# Mutational analysis of a minibinder against a DUF1844 domain-containing protein

Target, a bacterial DUF1844 domain-containing protein: MADETTGADEQSGISFAAFVLSLAHTAAVHFGDIPDPVSGEKGEMNLPAAAQMIDILMLIAEKTKGNLTAEERQMLDSVLYELRLRFVDATRSTPPSSEPKSRIIIP

Starting binder, 71 residues: NKMSKKEKELIKKAMAGFLELHRKAMMKELKKILEANDDEEEKEKAVKYYEKKYEDMMKDFEKLFEKFFDN

Predicted starting complex, target first:
């Protein structure tokens, strides 16, 4: 007998993996590593937005413990590892600040 | 662990963003079909097909949210 099923064959909609990959894609757009799917162009790095996507993925990992297949868990862990590594790299490569800010506005 | 209201809203916003991206892709595909086809019956079938596909996707996300984040 061919072992064709993982029990997910009946699922014809959005998979958990597809959802995770879409969030990873959004994070990569915020890093400026891939083009924005709407504009088709790479944007400037937006670390706060990238961090927010990583936080969402970490929340998902926490709340799905025990509820994922081995493949889903391994893919989620790999995505998180790569994104967190990329975030660390981005913070090391932060361009030098050329404009002072945090000016206190006092009359 | 309990999810705060803010954390639940973040997950729902991420799901909505994914839905919107797919809606745009479906509308692009539908537009191509409508422009390439003169048969009104075929056009109506295409519209209904993508409407159902989007509704099914919304239901899938509701199930995914309930399964992983509301229990």
């Amino acid at each position: 007998m061919a072992d064709e099923t993982t029990g997910a064959d009946e699922q014809s909609g959005i998979s958990f993996a597809a959802f995770v990959l879409s969030l990873a894609h959004t994070a990569a757009v915020h890093f400026g590593d891939i083009p924005d799917p709407v504009s088709g162009e790479k944007g400037e790095m937006n670390l706060p937005a990238a961090a927010q996507m990583i936080d969402i993925l970490m929340l998902i990992a926490e709340k799905t413990k025990g509820n994922l297949t081995a493949e889903e868990r391994q893919m989620l862990d790999s995505v998180l590892y790569e994104l967190r590594l990329r975030f660390v790299d981005a913070t090391r490569s932060t361009p030098p600040s050329s404009e002072p800010k945090s000016r206190i506005i006092i009359p | 662990n309990k999810m705060s209201k803010k954390e639940k809203e973040l997950i729902k916003k991420a799901m909505a963003g994914f839905l919107e991206l797919h809606r745009k892709a479906m509308m692009k595909e539908l537009k191509k079909i409508l422009e390439a086809n003169d048969d009104e019956e075929e056009k109506e079938k295409a519209v209904k097909y993508y409407e159902k596909k989007y509704e099914d996707m919304m239901k899938d996300f509701e199930k995914l949210f309930e399964k992983f984040f509301d229990n």

The site on the target comprised hydrophobic helical residues, including F16, F19, I56, L59 and I60, together with polar ones such as S22, K63, T64 and E72. Target loops contributed G13, I14, S15, P37, V38 and L68, among others. No binding was measured, and every structure and outcome described here was computed.

All mutations were made in the two-helix binder, each trial starting from the running best. Below, residues belong to the binder unless identified as the target's.

## Trial 1

When the binder was given N1->M and I11->V, it was predicted to bind less strongly than the starting design. The mutations placed a hydrophobic residue at the N-terminus and shortened a helix 1 side chain. Neither design could be placed reliably on the target, so contacts offered no explanation. The starting design was retained.

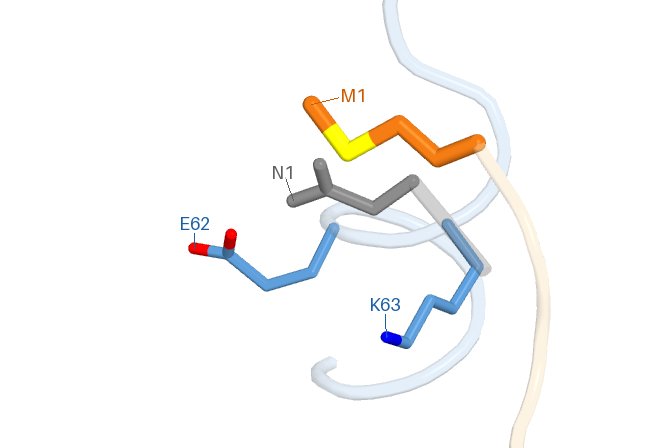
N1->M near target E62 and K63, with the old binder overlaid on the new pose, the old side chain gray, the new one orange and target residues blue. Only one of the repeated predictions is pictured each time, with dashes for its possible hydrogen bonds; a bond that most other predictions lack is treated as absent in the text.

## Trial 2

M57->I and F68->Y, both in helix 2, yielded a binder predicted to grip the target more firmly than the running best. A well-defined complex emerged, in which Y68 lay against target F16, L68 and E72 and hydrogen-bonded to the last of these. I57 only grazed target I14. Tyrosine plausibly suited this mixed surface by adding a hydroxyl to the aromatic ring, although the two mutations were not separated here. Both were carried forward.

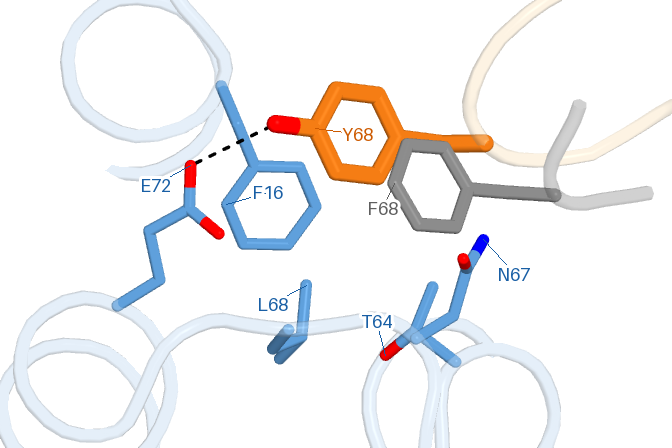
F68->Y with target F16, T64, N67, L68 and E72.

## Trial 3

Next came N1->I and F69->Y, which greatly impaired predicted binding. Terminal N1 had only brushed target K63, whereas F69 in helix 2 had rested on target I60 and T64. The variant had no dependable binding mode. A hydroxyl may have been hard to accommodate at position 69, but the terminal mutation could also have contributed. Neither was kept.

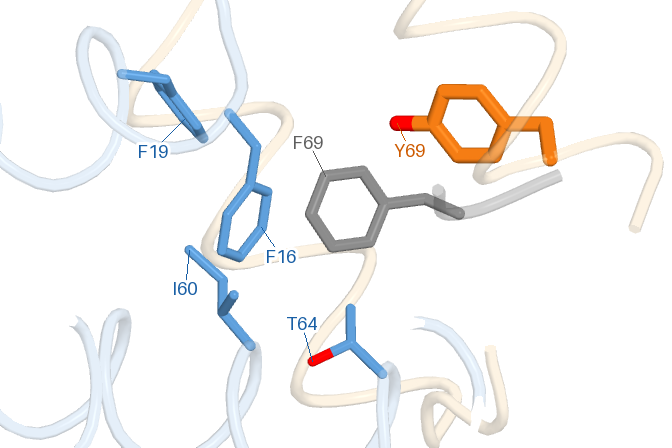
F69->Y, overlaid on the earlier pose, with target F16, F19, I60 and T64.

## Trial 4

The predicted outcome for D56->N and D60->E in helix 2, relative to the running best, was a gain in binding. Position 56 made no persistent contact in either form. D60 had touched target G13 and I14 and hydrogen-bonded to the latter's backbone; the longer E60 lay against target S12 and I14 without that bond. L64 shifted from target I14 to S15, and F61 lost contact with target F19. These changes did not readily explain the gain. Both mutations were adopted.

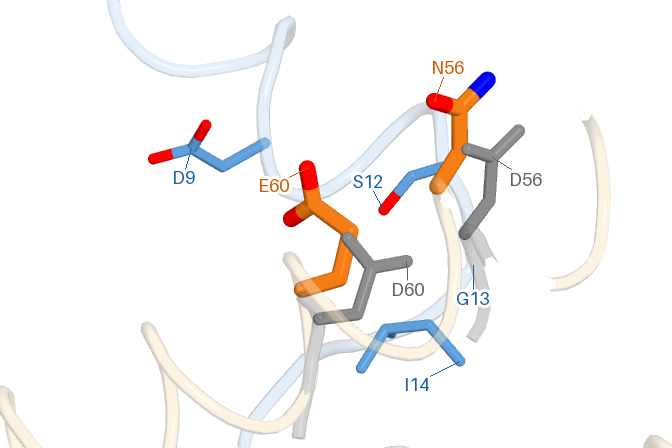
D60->E and D56->N with target D9, S12, G13 and I14.

## Trial 5

With L64->I alone, the binder was expected to bind far less strongly. L64 in helix 2 had contacted target S15, F16 and F19, and its replacement left the binder's position uncertain. Isoleucine branches closer to the backbone than leucine, a shape that may have fitted poorly among the neighbouring side chains of this particular design. The mutation was not kept.

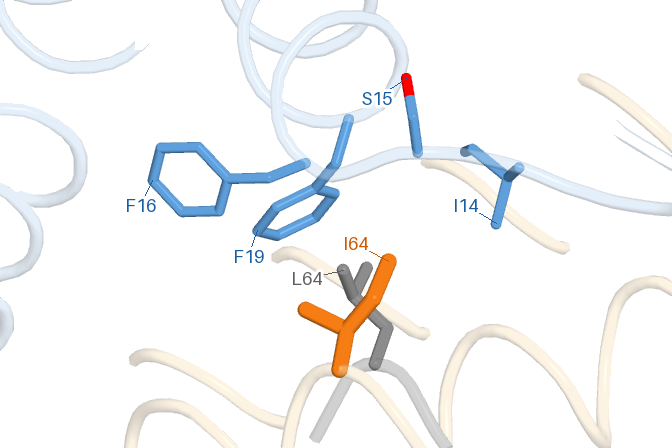
L64->I with target I14, S15, F16 and F19.

## Trial 6

N1->A and L10->H produced a binder modelled to hold the target much less firmly than the running best. N1 had lightly touched target K63, and L10 in helix 1 had skimmed target L59; afterwards, no reliable complex was obtained. A polar histidine may have been unsuitable beside the target leucine, though its effect was not isolated. Both mutations were discarded.

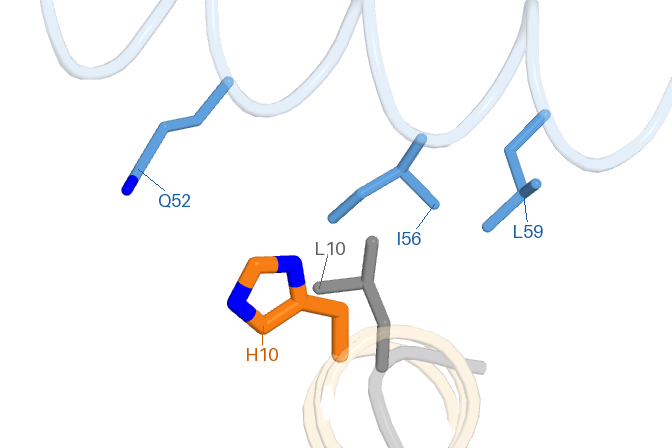
L10->H with target Q52, I56 and L59.

## Trial 7

This trial concerned K2->L and Y68->F, which sharply reduced predicted binding. K2 in the N-terminal loop had made marginal contact with target K63. Y68 had contacted target F16, T64, L68 and E72, with a hydrogen bond to the glutamate that phenylalanine cannot form. The variant could not be positioned with confidence, consistent with a role for the hydroxyl, although K2->L confounded the comparison. The running best stood.

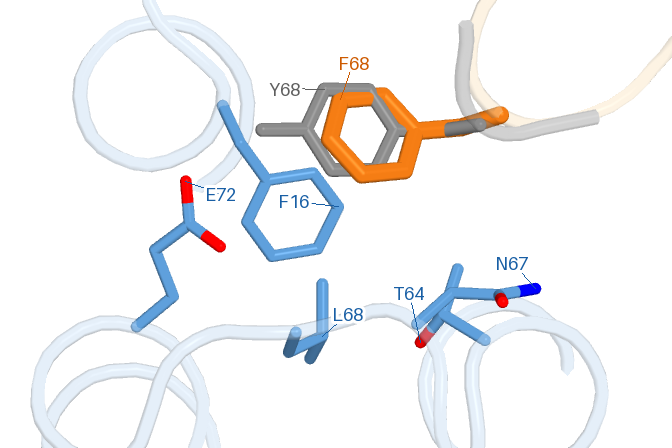
Y68->F with target F16, T64, N67, L68 and E72.

## Trial 8

For H22->K and E60->Q, the computed binding outcome was a loss. H22 in helix 1 had leaned on target I14, whereas K22 found no lasting partner. Q60 exchanged contact with target S12 for G13, stayed against target I14 and hydrogen-bonded to its backbone, while F61 regained target F19. Losing the histidine contact may have outweighed these additions. Neither mutation was retained.

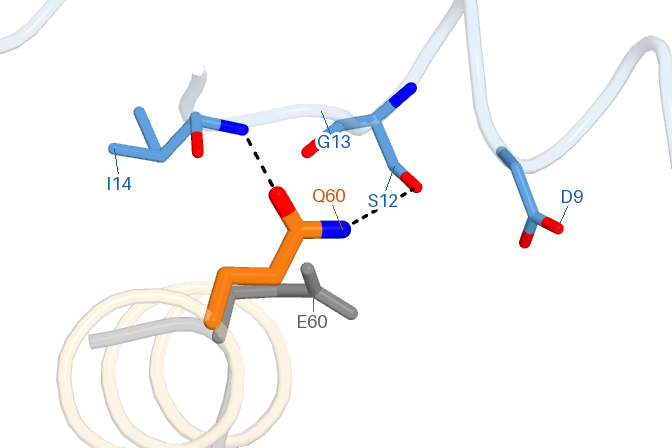
E60->Q with target D9, S12, G13 and I14.

## Trial 9

When A25->L and F61->M were introduced, the binder was predicted to bind more strongly. A25 in helix 1 had made no stable contact, but the larger leucine reached target P37 and V38. In helix 2, F61 had touched target I14, and the flexible methionine reached target F19 as well. The added hydrophobic packing probably outweighed the packing lost between L64 and target S15 and between Y68 and target E72. Both mutations were carried forward.

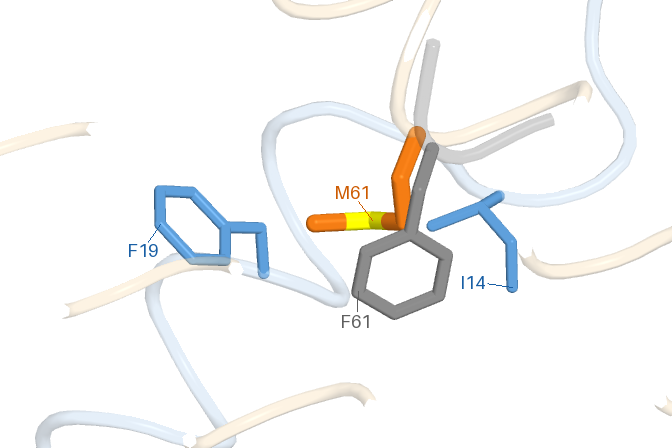
F61->M with target I14 and F19.

## Trial 10

L10->I, D39->S, K52->R and L64->I yielded a binder with a firmer predicted grip than the running best. Position 10 stayed against target L59, while loop position 39 and helix 2 position 52 remained without regular target contacts. L64 had by now rested only on target F19, whereas I64 contacted target S15 and F16.

All four were adopted, including the mutation that had been strongly unfavourable in trial 5. Nearby M61 may have changed how isoleucine fitted, or the other mutations may have offset its cost.

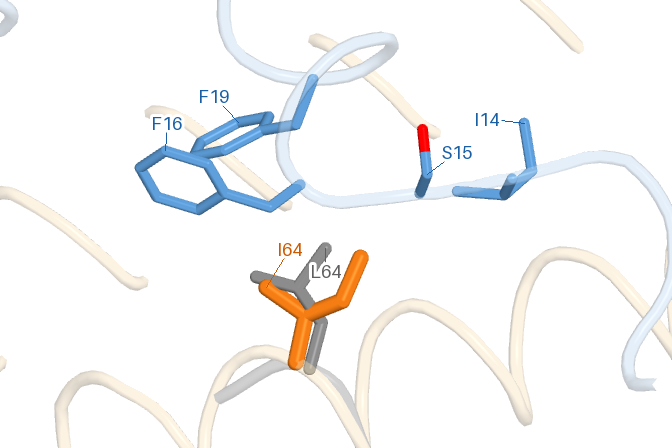
L64->I with target I14, S15, F16 and F19.

## Trial 11

The next set was N56->D, E60->K, M61->W and F69->I, all in helix 2. It severely weakened predicted binding. N56 had grazed target S12, E60 had contacted target I14, M61 target F19, and F69 target I60 and T64. No trustworthy arrangement remained. Charge changes, crowding by tryptophan and removal of the F69 ring were all possible causes. The set was discarded.

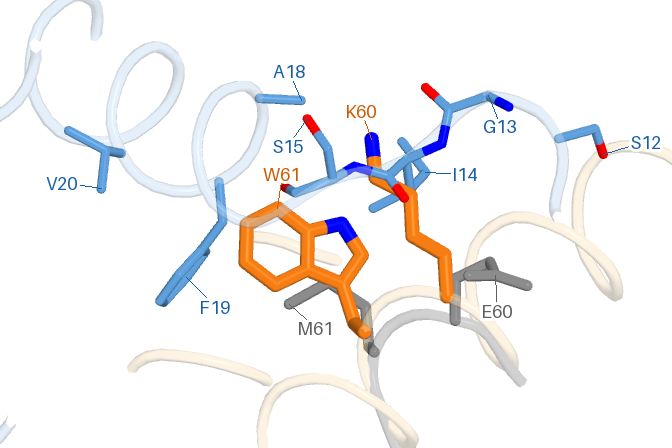
M61->W and E60->K, overlaid on the earlier pose, with target residues including S12, I14, A18 and F19.

## Trial 12

The predicted binding outcome for F18->K and L21->E in helix 1 was roughly neutral. F18 had packed against target I14, F19 and S22. K18 instead lay along target S22 and L23, hydrogen-bonding to the serine's backbone and to target T26. L21 had only skimmed target S22, P37 and V38, whereas E21 settled against the proline. New polar contacts may have compensated for lost aromatic packing. The running best was unchanged.

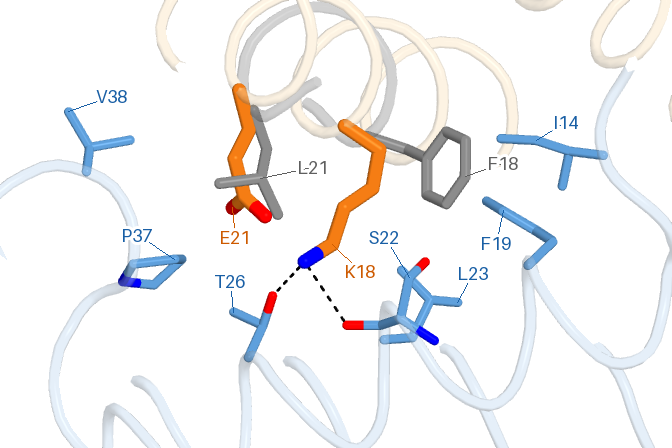
F18->K and L21->E with target I14, F19, S22, L23, T26, P37 and V38.

## Trial 13

With E7->S, F18->G, K28->R and I57->A, the binder was expected to bind much less strongly. In helix 1, E7 had contacted target L59 and formed a salt bridge with target K63, F18 had covered target I14, F19 and S22, and K28 had hydrogen-bonded to the backbone of target V38. I57 had rested on target I14. The complex became ill-defined, plausibly because several interface side chains were cut back at once and glycine tends to destabilise helices. None was kept.

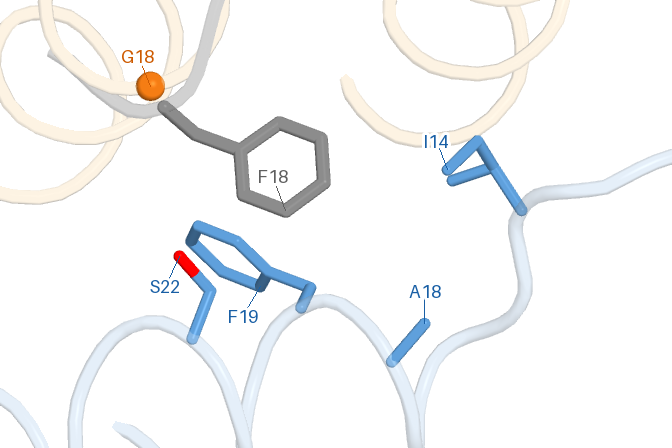
F18->G, overlaid on the earlier pose, with target I14, A18, F19 and S22.

## Trial 14

N1->F and F69->V gave a binder predicted to hold the target far less firmly than the running best. N1 had by this stage contacted target K63 and hydrogen-bonded to the backbone of target K65, while F69 lay on target I60 and T64. The variant's placement was unreliable. Valine may have been too short to replace the ring, but the terminal mutation could have shared responsibility. Both were dropped.

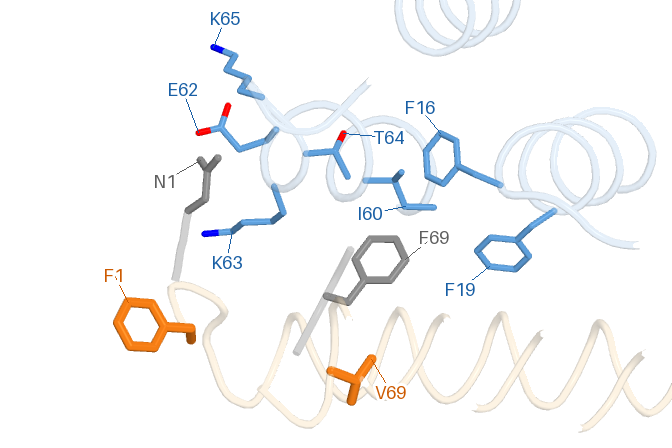
F69->V and N1->F, overlaid on the earlier pose, with target residues including I60, K63, T64 and K65.

## Trial 15

This trial combined M3->R, E7->D, K63->W and Y68->F, which greatly harmed modelled binding. M3 in the N-terminal loop had leaned on target K63, the salt-bridge partner of E7; the binder's own K63 had no consistent contact. No credible complex was obtained. Shortening the acid at position 7 and removing the hydroxyl that bonded to target E72 were plausible, unseparated causes. The running best was retained.

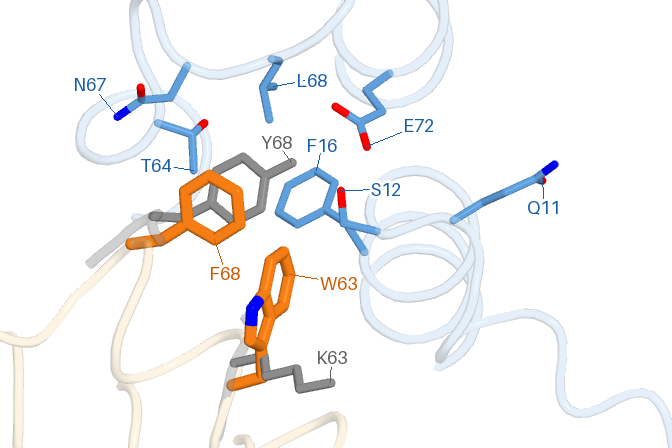
Y68->F and K63->W with target residues including Q11, S12, F16, L68 and E72.

## Trial 16

For L25->E and I57->F, the computed outcome against the running best was a large loss of binding. E25 gave up the leucine's contacts with target P37 and V38, and K28 lost its hydrogen bond to that loop. F57 still touched target I14, while F18 gained target A18 and F69 gained target F19. A carboxylate probably suited the nonpolar loop residues poorly, although added bulk at position 57 could not be excluded. Neither mutation was adopted.

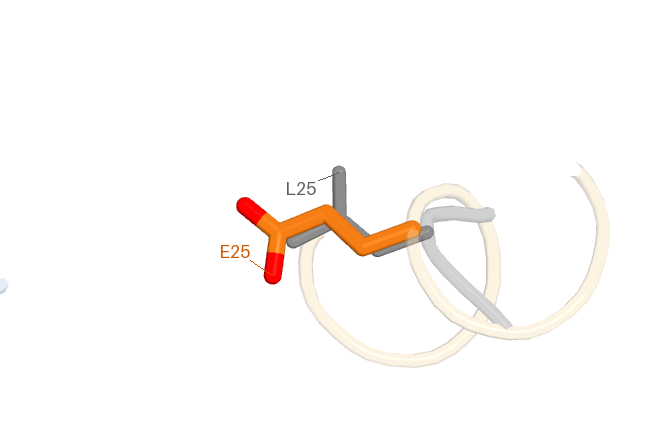
L25->E, with the old binder overlaid on the new pose and no target residue near enough to be drawn.

## Trial 17

When given E7->L, F18->L, I57->Q and Y68->F, the binder was predicted to bind far less strongly. The mutations removed the groups that had bonded to target K63 and E72, shrank the side chain against target I14, F19 and S22, and made a second partner of target I14 polar. The binding mode became uncertain, and no single cause could be assigned. All four were discarded.

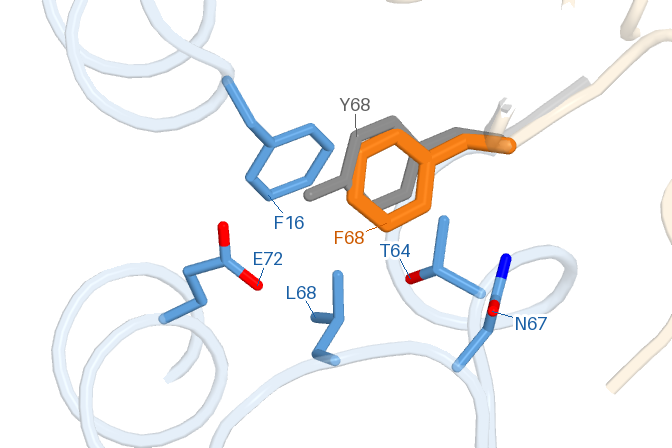
Y68->F, overlaid on the earlier pose, with target F16, T64, N67, L68 and E72.

## Trial 18

E60->D alone yielded a binder predicted to grip the target more firmly than the running best. E60 had simply rested against target I14; D60 kept that contact and restored the hydrogen bond to its backbone. The shorter side chain apparently positioned its carboxylate better. The gain in trial 4 may therefore have come from D56->N, or the preference at position 60 may have shifted as its neighbours changed. The reversion was kept.

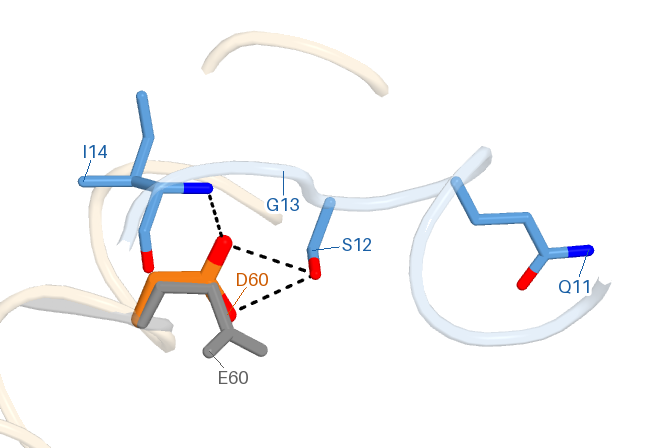
E60->D with target Q11, S12, G13 and I14.

## Overall best design

Trial 18 gave the overall best sequence: NKMSKKEKEIIKKAMAGFLELHRKLMMKELKKILEANDSEEEKEKAVKYYERKYENIMKDMEKIFEKYFDN

It carried L10->I, A25->L, D39->S, K52->R, D56->N, M57->I, F61->M, L64->I and F68->Y. Its predicted binding was far better than that of the starting design, and its interface was modelled with confidence.

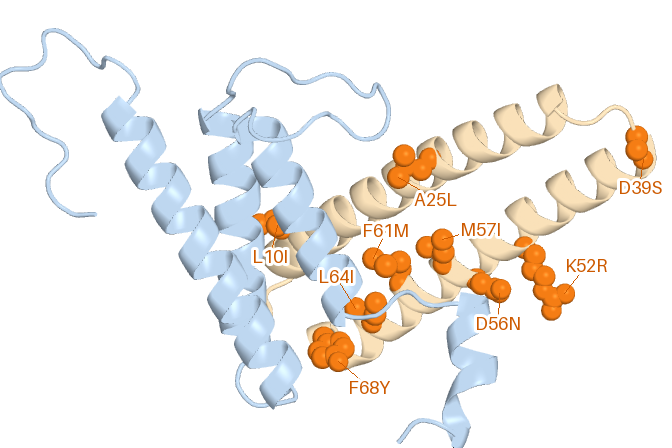
The final complex, with the target pale blue, the binder pale orange and side chains that differ from the start as orange spheres.

## What the predictions favoured

The predictions favoured a hydrophobic face spanning both helices. In helix 1, I10, I11 and A14 covered the patch formed by target I56, L59 and I60, M15 and F18 met target F19, and L25 reached target P37 and V38. In helix 2, I57, M61 and I64 covered target I14, S15, F16 and F19, while F69 lay on target I60 and T64. Isoleucine at position 64 fared differently in different backgrounds, and position 18 tolerated lysine when paired with E21.

Around this face, the favoured polar residues were a short aspartate at position 60 for the backbone of target I14 and a tyrosine at position 68 for target E72. The best model also paired E7 with target K63 and K28 with the backbone of target V38.

The predictions argued against removing the Y68 hydroxyl, replacing F69 or E7, and placing histidine at position 10, glycine at 18 or glutamate at 25. Each of these was tested only alongside other mutations, so their individual costs remained inferences.